# Reading a minibinder's interface with Regulator of RpoS

The starting design is a 67-residue minibinder that lays its second helix against Regulator of RpoS from Candidatus Brocadiales.

Target sequence: MKLKAIVLEDNDSLRTLIYGILKDRGYEVHAFSEPFLSPLCHDREFPCPEGHTCPNIIITDIDMPNMTGFEFIEYQKSKGCKIQNIGIMSGRWTSENIKHAKRLACHMFNKPFKIGEVKKWLDECEKELDRNSKLIDMQTSC

Starting design: PPVLSEAVLERLAAIIRRAAPDDDLDDEDLYYYFLFAFVEEGRAPSSLTDDERRRSFRQVLPILKAR

Backbone model:
């Protein structure tokens, strides 16, 4: 079953780079230049096949038109999304934004980011997701 | 056969050199910067098939490594 990723980044070239990294790792990738292009912002459930499934990965910029990355994440959590693997990108991490990212348990990336840092973070996320899948399989009866 | 002209390949290489941080990147990482450069040139990656993009990237590599 494919892992699902959402990417929110207004820079077309950077969004394409991130899309490529995730696509090569086998993700079903949904990439948007701003939150309002995503179905998640139109009073609809996240477009998971079964309604309650959140994306496995979110990677978002902080500064986007109309809605910040933090506001997007808070909105998803307010709707019941339990996603834990959230990466936030910024060209400048203020003390206020650092505190906000920590409250939301988000991983912080600096822009311009190093591909290796993203890959290492994805490796950690995928180990956690694989472990949770194996625990669920054990619970459902063997 | 080449998918993109040599002039286009050289412009893409110049963008990759400017955008990528150093020469420690492997070819996989350089491919992501190739996609970045393709968009910087105003070209949609979907204008090429996956195979055509990978072939074009392999043609860019010698230009990048000719130093």
């Amino acid at each position: 079953m494919k892992l699902k990723a959402i990417v929110l980044e207004d820079n077309d070239s950077l969004r394409t780079l991130i899309y490529g990294i995730l696509k090569d790792r086998g993700y079903e990738v949904h990439a948007f230049s701003e939150p309002f292009l995503s179905p998640l912002c139109h009073d609809r459930e996240f477009p998971c096949p079964e309604g309650h499934t959140c994306p496995n990965i979110i990677i978002t910029d902080i500064d986007m038109p109309n809605m910040t990355g933090f506001e997007f994440i808070e909105y998803q959590k307010s709707k019941g999304c339990k996603i834990q693997n959230i990466g936030i990108m910024s060209g400048r991490w203020t003390s206020e934004n650092i505190k906000h990212a920590k409250r939301l348990a988000c991983h912080m990336f600096n822009k311009p980011f190093k591909i290796g840092e993203v890959k290492k973070w994805l490796d950690e996320c995928e180990k956690e997701l694989d472990r949770n899948s194996k625990l669920i399989d054990m619970q459902t009866s063997c | 056969p080449p998918v993109l002209s040599e002039a286009v390949l050289e412009r893409l290489a110049a963008i990759i050199r400017r955008a990528a941080p150093d020469d420690d990147l492997d070819d996989e990482d350089l491919y992501y910067y190739f996609l970045f450069a393709f968009v910087e040139e105003g070209r949609a990656p979907s204008s090429l098939t996956d195979d055509e993009r990978r072939r074009s990237f392999r043609q860019v590599l010698p230009i990048l490594k000719a130093r």

The binder's Tyr32, Tyr33 and Phe36 cover a largely nonpolar target patch that includes Leu14, Leu17, Ile21 and Ile115. At one end, binder Glu28 and Asp29 form salt bridges with target Lys119. At the other, binder Val39 and Glu40 meet the surface around target Ser13. All structures and changes in binding described here come from computation, not experiment.

## 1. F36W

Binder Phe36 rests against target Ser13, Leu14 and Leu17. What does the larger ring of F36W do?

Computed binding goes down. The mutant cannot be placed reliably on the target, so its contacts are unknown. Tryptophan may be too bulky for a site that accommodates phenylalanine.

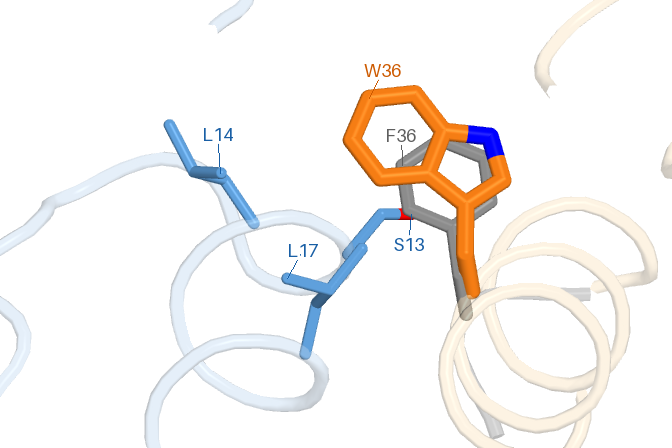
F36W beside target Ser13, Leu14 and Leu17, with the old side chain gray, the new one orange and target residues blue. Here and below, any dashes link polar atoms that lie close in one sampled model; the text counts only contacts that most of the models share.

## 2. F34L+F36W+R58K

Binder Phe34 and Arg58 make no lasting target contact. What happens when F34L+R58K accompanies F36W, at target Ser13, Leu14 and Leu17?

The modelled interaction gets much weaker, with no dependable bound arrangement. The added replacements fail to rescue tryptophan, though their separate effects are unknown.

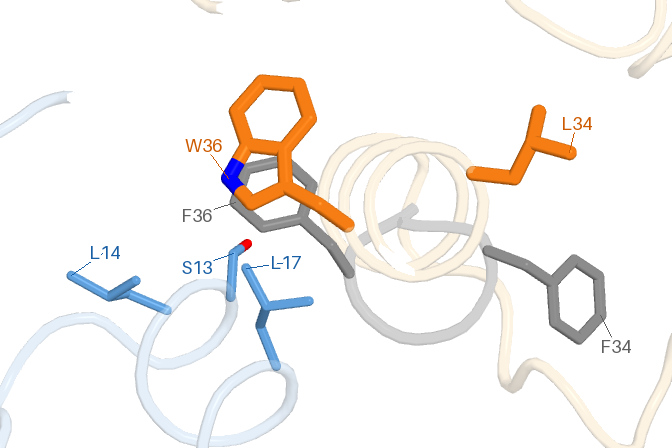
F36W and F34L, with target Ser13, Leu14 and Leu17.

## 3. D29F+F36I+V39L

Binder Asp29 meets target Ile115 and Lys119, while binder Phe36 and Val39 cover target Asp12, Ser13, Leu14, Thr16 and Leu17. How does D29F+F36I+V39L fare?

It is strongly disfavored by the calculation, and its position is uncertain. Removing a salt bridge while reshaping two packing residues probably disturbs the fit, but no single replacement can be blamed.

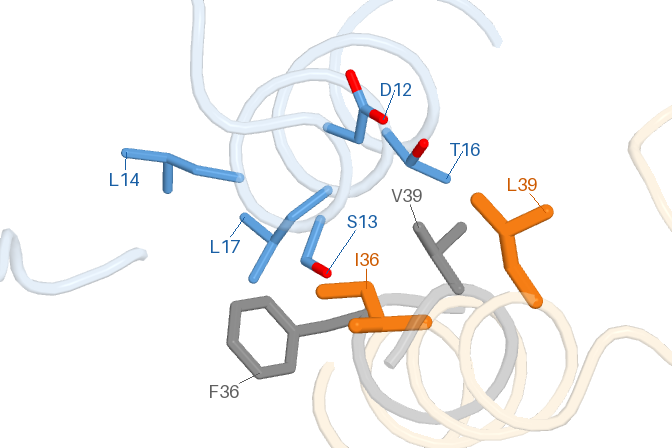
F36I and V39L overlaid on the parent complex, with target Asp12, Ser13, Leu14, Thr16 and Leu17.

## 4. D29E

Binder Asp29 touches target Ile115 and pairs with target Lys119. What follows from D29E, which keeps the charge and adds a methylene group?

Computed binding drops sharply, leaving no trustworthy contacts. Charge alone seems insufficient here: aspartate's shorter reach may be what suits both neighbors.

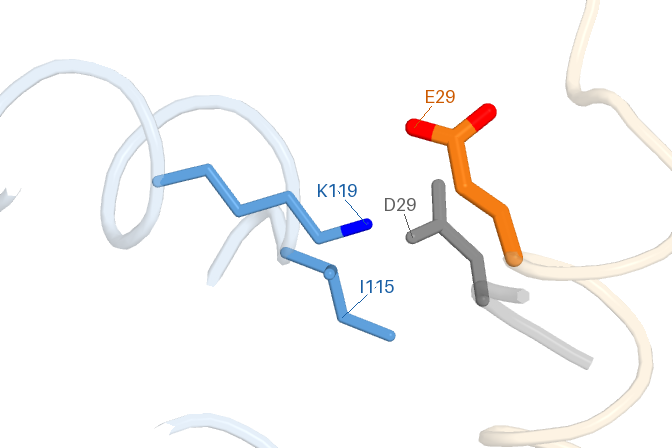
D29E with target Ile115 and Lys119.

## 5. I15V+L25P+F57A

Binder Ile15 in helix 1, Leu25 in a loop and Phe57 in helix 3 have no consistent target partners. Does I15V+L25P+F57A matter?

The calculation heavily disfavors it and finds no clear docking position. Contacts do not explain this. Proline's restricted backbone or the lost aromatic ring might disturb the binder's fold.

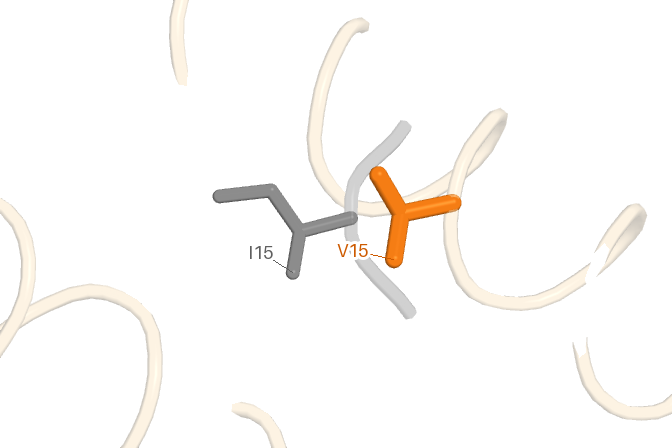
I15V overlaid on the parent complex, with no target residue near enough to draw.

## 6. I15V

Binder Ile15 lies outside the interface. What does I15V, which removes one methyl group, do alone?

Computed binding goes up, and this mutant becomes the parent sequence. Val15 also stays off the target, so the gain may come from packing within the binder. The previous loss therefore seems to require L25P, F57A or both.

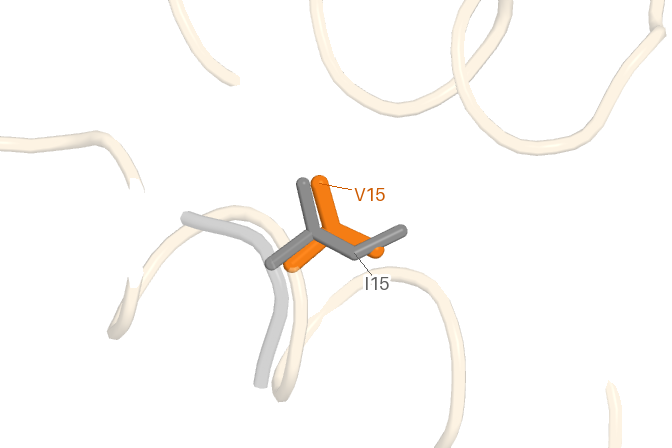
I15V, with no target residue close enough to show.

## 7. F38M

Binder Phe38 belongs to helix 2 but does not regularly touch the target. How does F38M, exchanging a ring for a flexible chain, compare with the new parent sequence?

The modelled interaction becomes far weaker, and no reliable complex emerges. Since no direct contact is at stake, the cause may be indirect and depend on the surrounding binder residues.

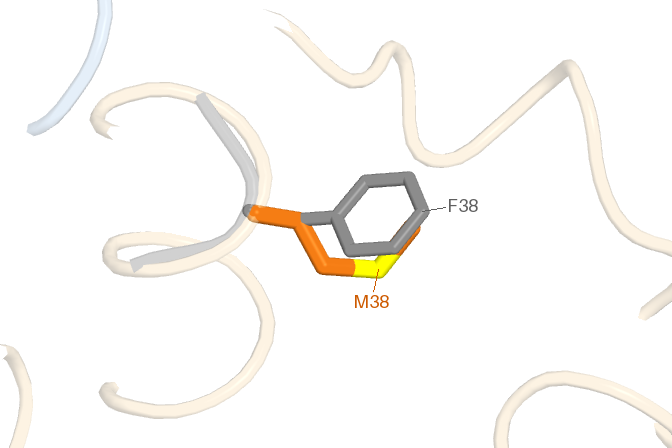
F38M, with no target residue within drawing range.

## 8. E28D+F57A+L61I

Binder Glu28 pairs with target Lys119 and sits near the like-charged target Asp24, while binder Phe57 and Leu61 are off the interface. What comes of E28D+F57A+L61I?

Computed binding falls steeply, and the mutant's placement is unresolved. A shorter acid might reach the lysine poorly, or the helix 3 replacements might loosen the fold.

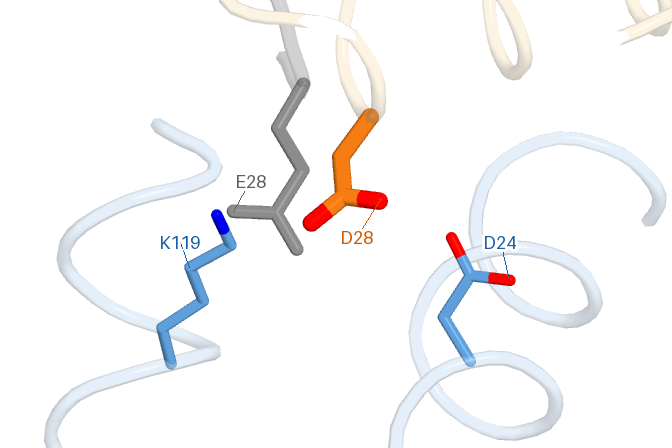
E28D overlaid on the parent complex, with target Asp24 and Lys119.

## 9. I16V+E28D+S47T

Binder Ile16 in helix 1 and Ser47 in a loop lack lasting target contacts. What if I16V+S47T joins E28D, beside target Asp24 and Lys119?

This mutant is strongly disfavored by the calculation, with no contacts that can be trusted. Sharing E28D with the previous mutant casts suspicion on the shorter acid, but neither isolates it.

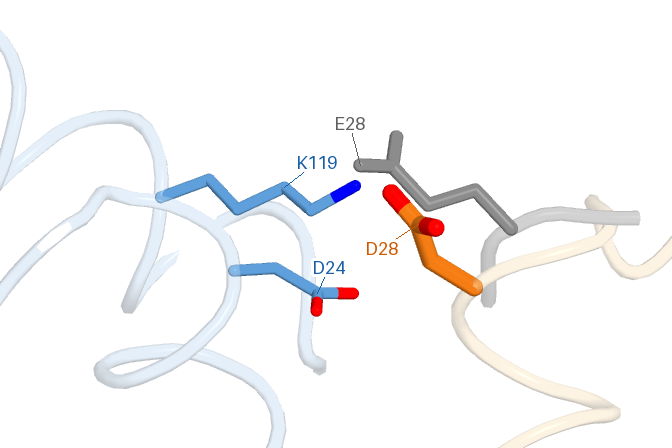
E28D superimposed on the parent complex, beside target Asp24 and Lys119.

## 10. D23A+V39L+R54P

In the parent sequence, binder Arg54 forms a salt bridge with target Asp24, binder Val39 touches target Asp12, Ser13 and Thr16, and the binder's loop residue Asp23 has no regular partner. What does D23A+V39L+R54P do?

The modelled interaction weakens greatly and has no settled geometry. Proline removes the positive charge and may distort helix 3, while leucine could crowd the target.

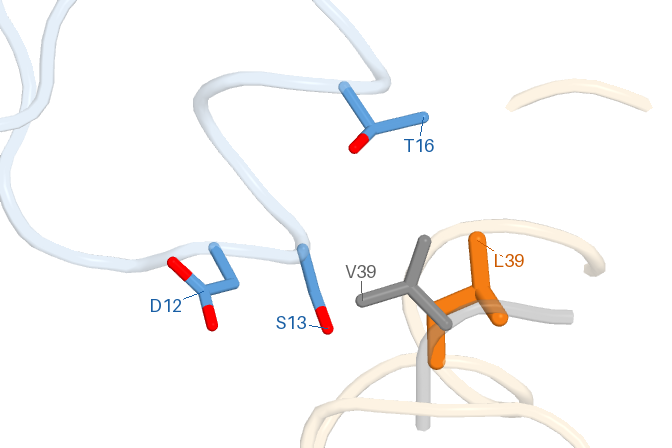
V39L with target Asp12, Ser13 and Thr16.

## 11. F36W

Binder Phe36 still lies against target Ser13, Leu14 and Leu17. How does F36W fare with Val15 in the binder?

Computed binding goes far down, again without a credible placement. Losses in both backgrounds support the inference that this site suits the smaller ring.

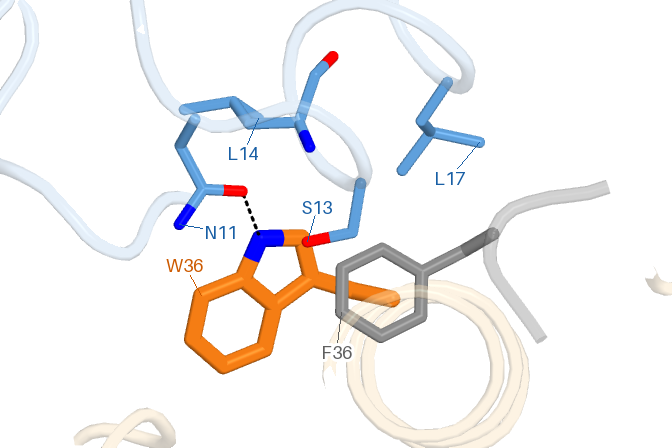
F36W with target Asn11, Ser13, Leu14 and Leu17.

## 12. R43I

Binder Arg43 occupies a loop and makes no persistent target contact. What is the effect of the nonpolar replacement R43I?

The calculation disfavors it by a wide margin and leaves the complex uncertain. Contacts offer no explanation, though a branched, nonpolar side chain may suit this loop poorly.

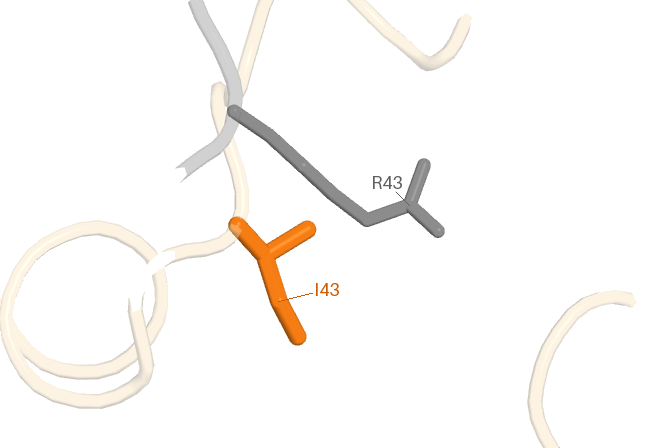
R43I, with no target residue near enough to appear.

## 13. I16V

Binder Ile16, like its neighbor Val15, is off the interface. What does I16V do by itself?

The modelled interaction gets much weaker, with no well-defined bound position. Contacts cannot explain why the same trimming has opposite effects at adjacent positions, but helix neighbors point in different directions and probably pack differently.

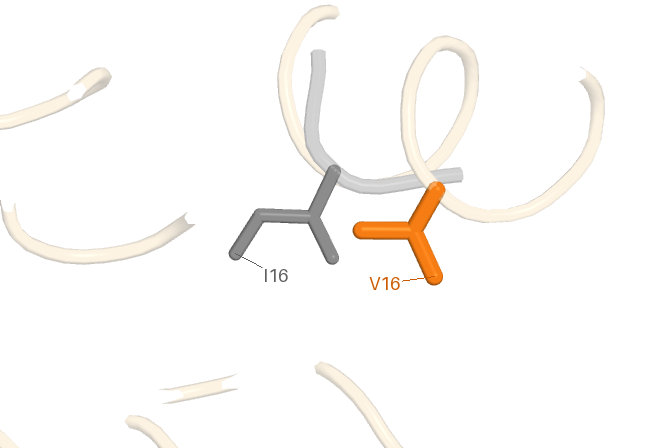
I16V overlaid on the parent complex, with no target residue in drawing range.

## 14. V39M

Binder Val39 sits against target Asp12, Ser13 and Thr16. How does the longer side chain of V39M fare?

Computed binding declines sharply, and new contacts cannot be assigned. This site probably suits a compact residue, consistent with the losses of both mutants containing V39L.

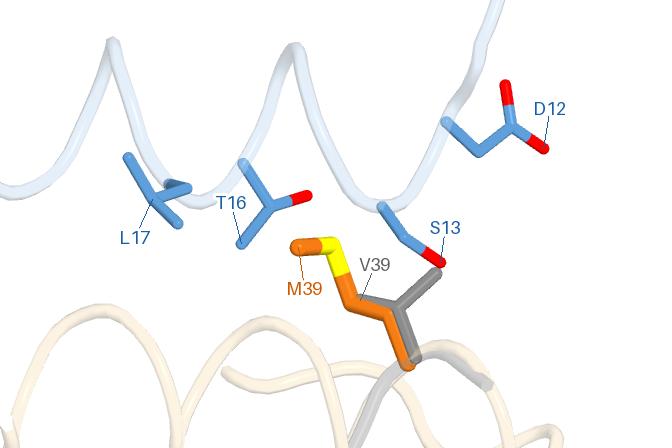
V39M overlaid on the parent complex, with target Asp12, Ser13, Thr16 and Leu17.

## 15. I16V+F57A+P62A

Neither binder Ile16 nor its helix 3 residues Phe57 and Pro62 consistently touch the target. What results from I16V+F57A+P62A?

The mutant is heavily disfavored by the calculation, which cannot dock it reliably. Altered internal packing is a possible cause. Because I16V alone already does poorly, this says little about either alanine.

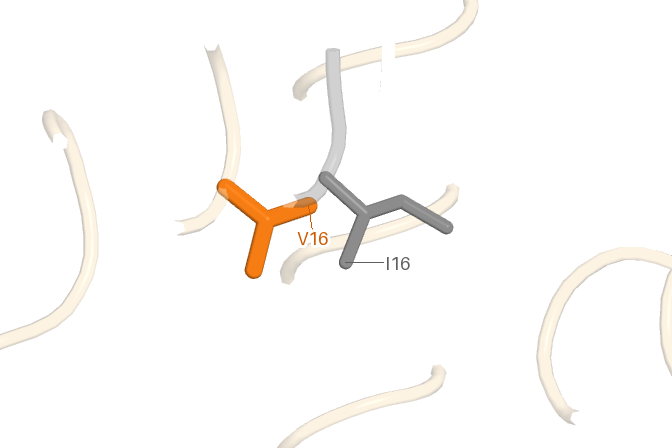
I16V, with no target residue close enough to draw.

## 16. I16V+L25A+F38M

Binder Ile16, Leu25 and Phe38 all lack stable target contacts. What happens with I16V+L25A+F38M?

Computed binding goes up greatly, and this mutant becomes the parent sequence, retaining I15V. None of the new side chains steadily engages the target. The only added encounter puts binder Asp50 near the like-charged target Asp24, which does not explain the gain.

I16V and F38M were each strongly disfavored alone, so their effects depend on context. The three replacements may repack the binder together, and L25A, untested alone, cannot take sole credit.

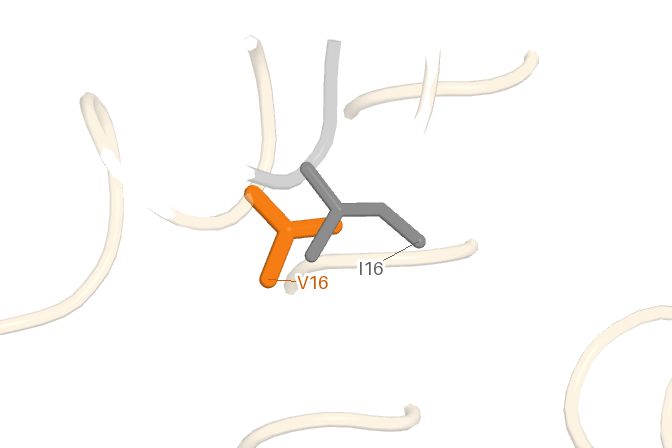
I16V, with no target residue near enough to show.

## 17. D29P+Y32K+Y33A

Binder Asp29 meets target Ile115 and Lys119. Binder Tyr32 covers target Gly20, Ile21 and Ile115 and hydrogen-bonds to target Asp24, while binder Tyr33 touches target Leu17 and Ile115. What does D29P+Y32K+Y33A do?

The modelled interaction gets far weaker, with no convincing arrangement, so the parent sequence stays. Losing both rings and a salt bridge probably strips much of the interface, and proline may also strain helix 2.

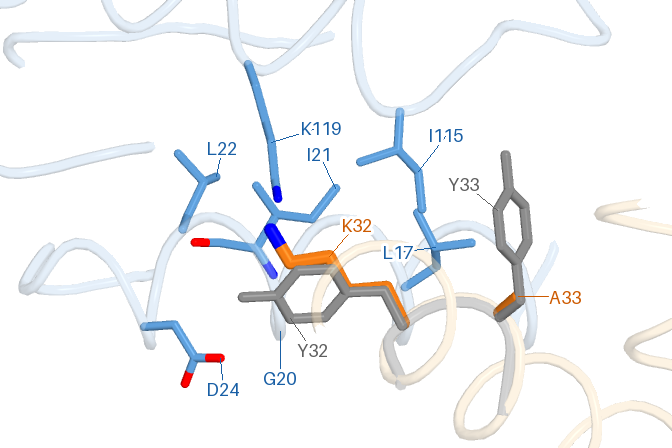
Y32K and Y33A overlaid on the parent complex, with target residues including Leu17, Gly20, Ile21, Asp24 and Ile115.

## What this target wants from a binder

The best design carries I15V+I16V+L25A+F38M. Its interface is confidently predicted, and its computed binding is far better than the starting design's.

Final design: PPVLSEAVLERLAAVVRRAAPDDDADDEDLYYYFLFAMVEEGRAPSSLTDDERRRSFRQVLPILKAR

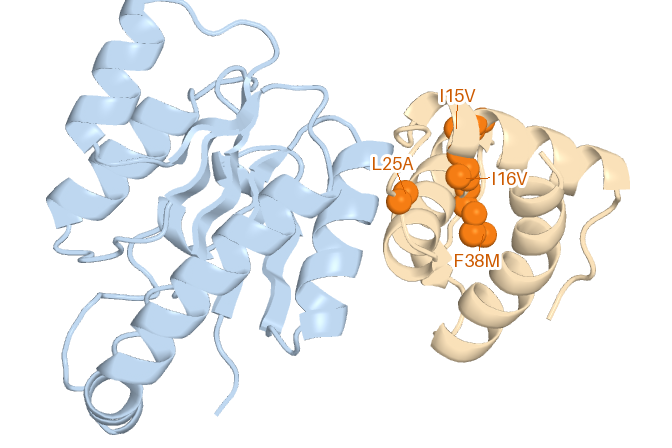
The final complex, with the target pale blue, the binder pale orange and side chains that differ from the start as orange spheres.

The predictions favor keeping the binding face of helix 2. Its center is aromatic: binder Tyr32 and Tyr33 cover the surface around target Ile115, and binder Phe36 fits against target Leu14 and Leu17. Binder Glu28 and the shorter Asp29 supply acids for target Lys119. A compact binder Val39 and a hydrogen-bonding Glu40 meet target Ser13, while binder Arg54 offers target Asp24 a positive partner from helix 3.

They disfavor tryptophan at binder position 36, glutamate at 29, methionine at 39 and isoleucine at loop position 43, as well as every tested combination that introduces proline or removes Phe57. The predicted gains come from replacements outside the contact surface, which are best judged in combination, since one that is disfavored alone can belong to a strongly favored set.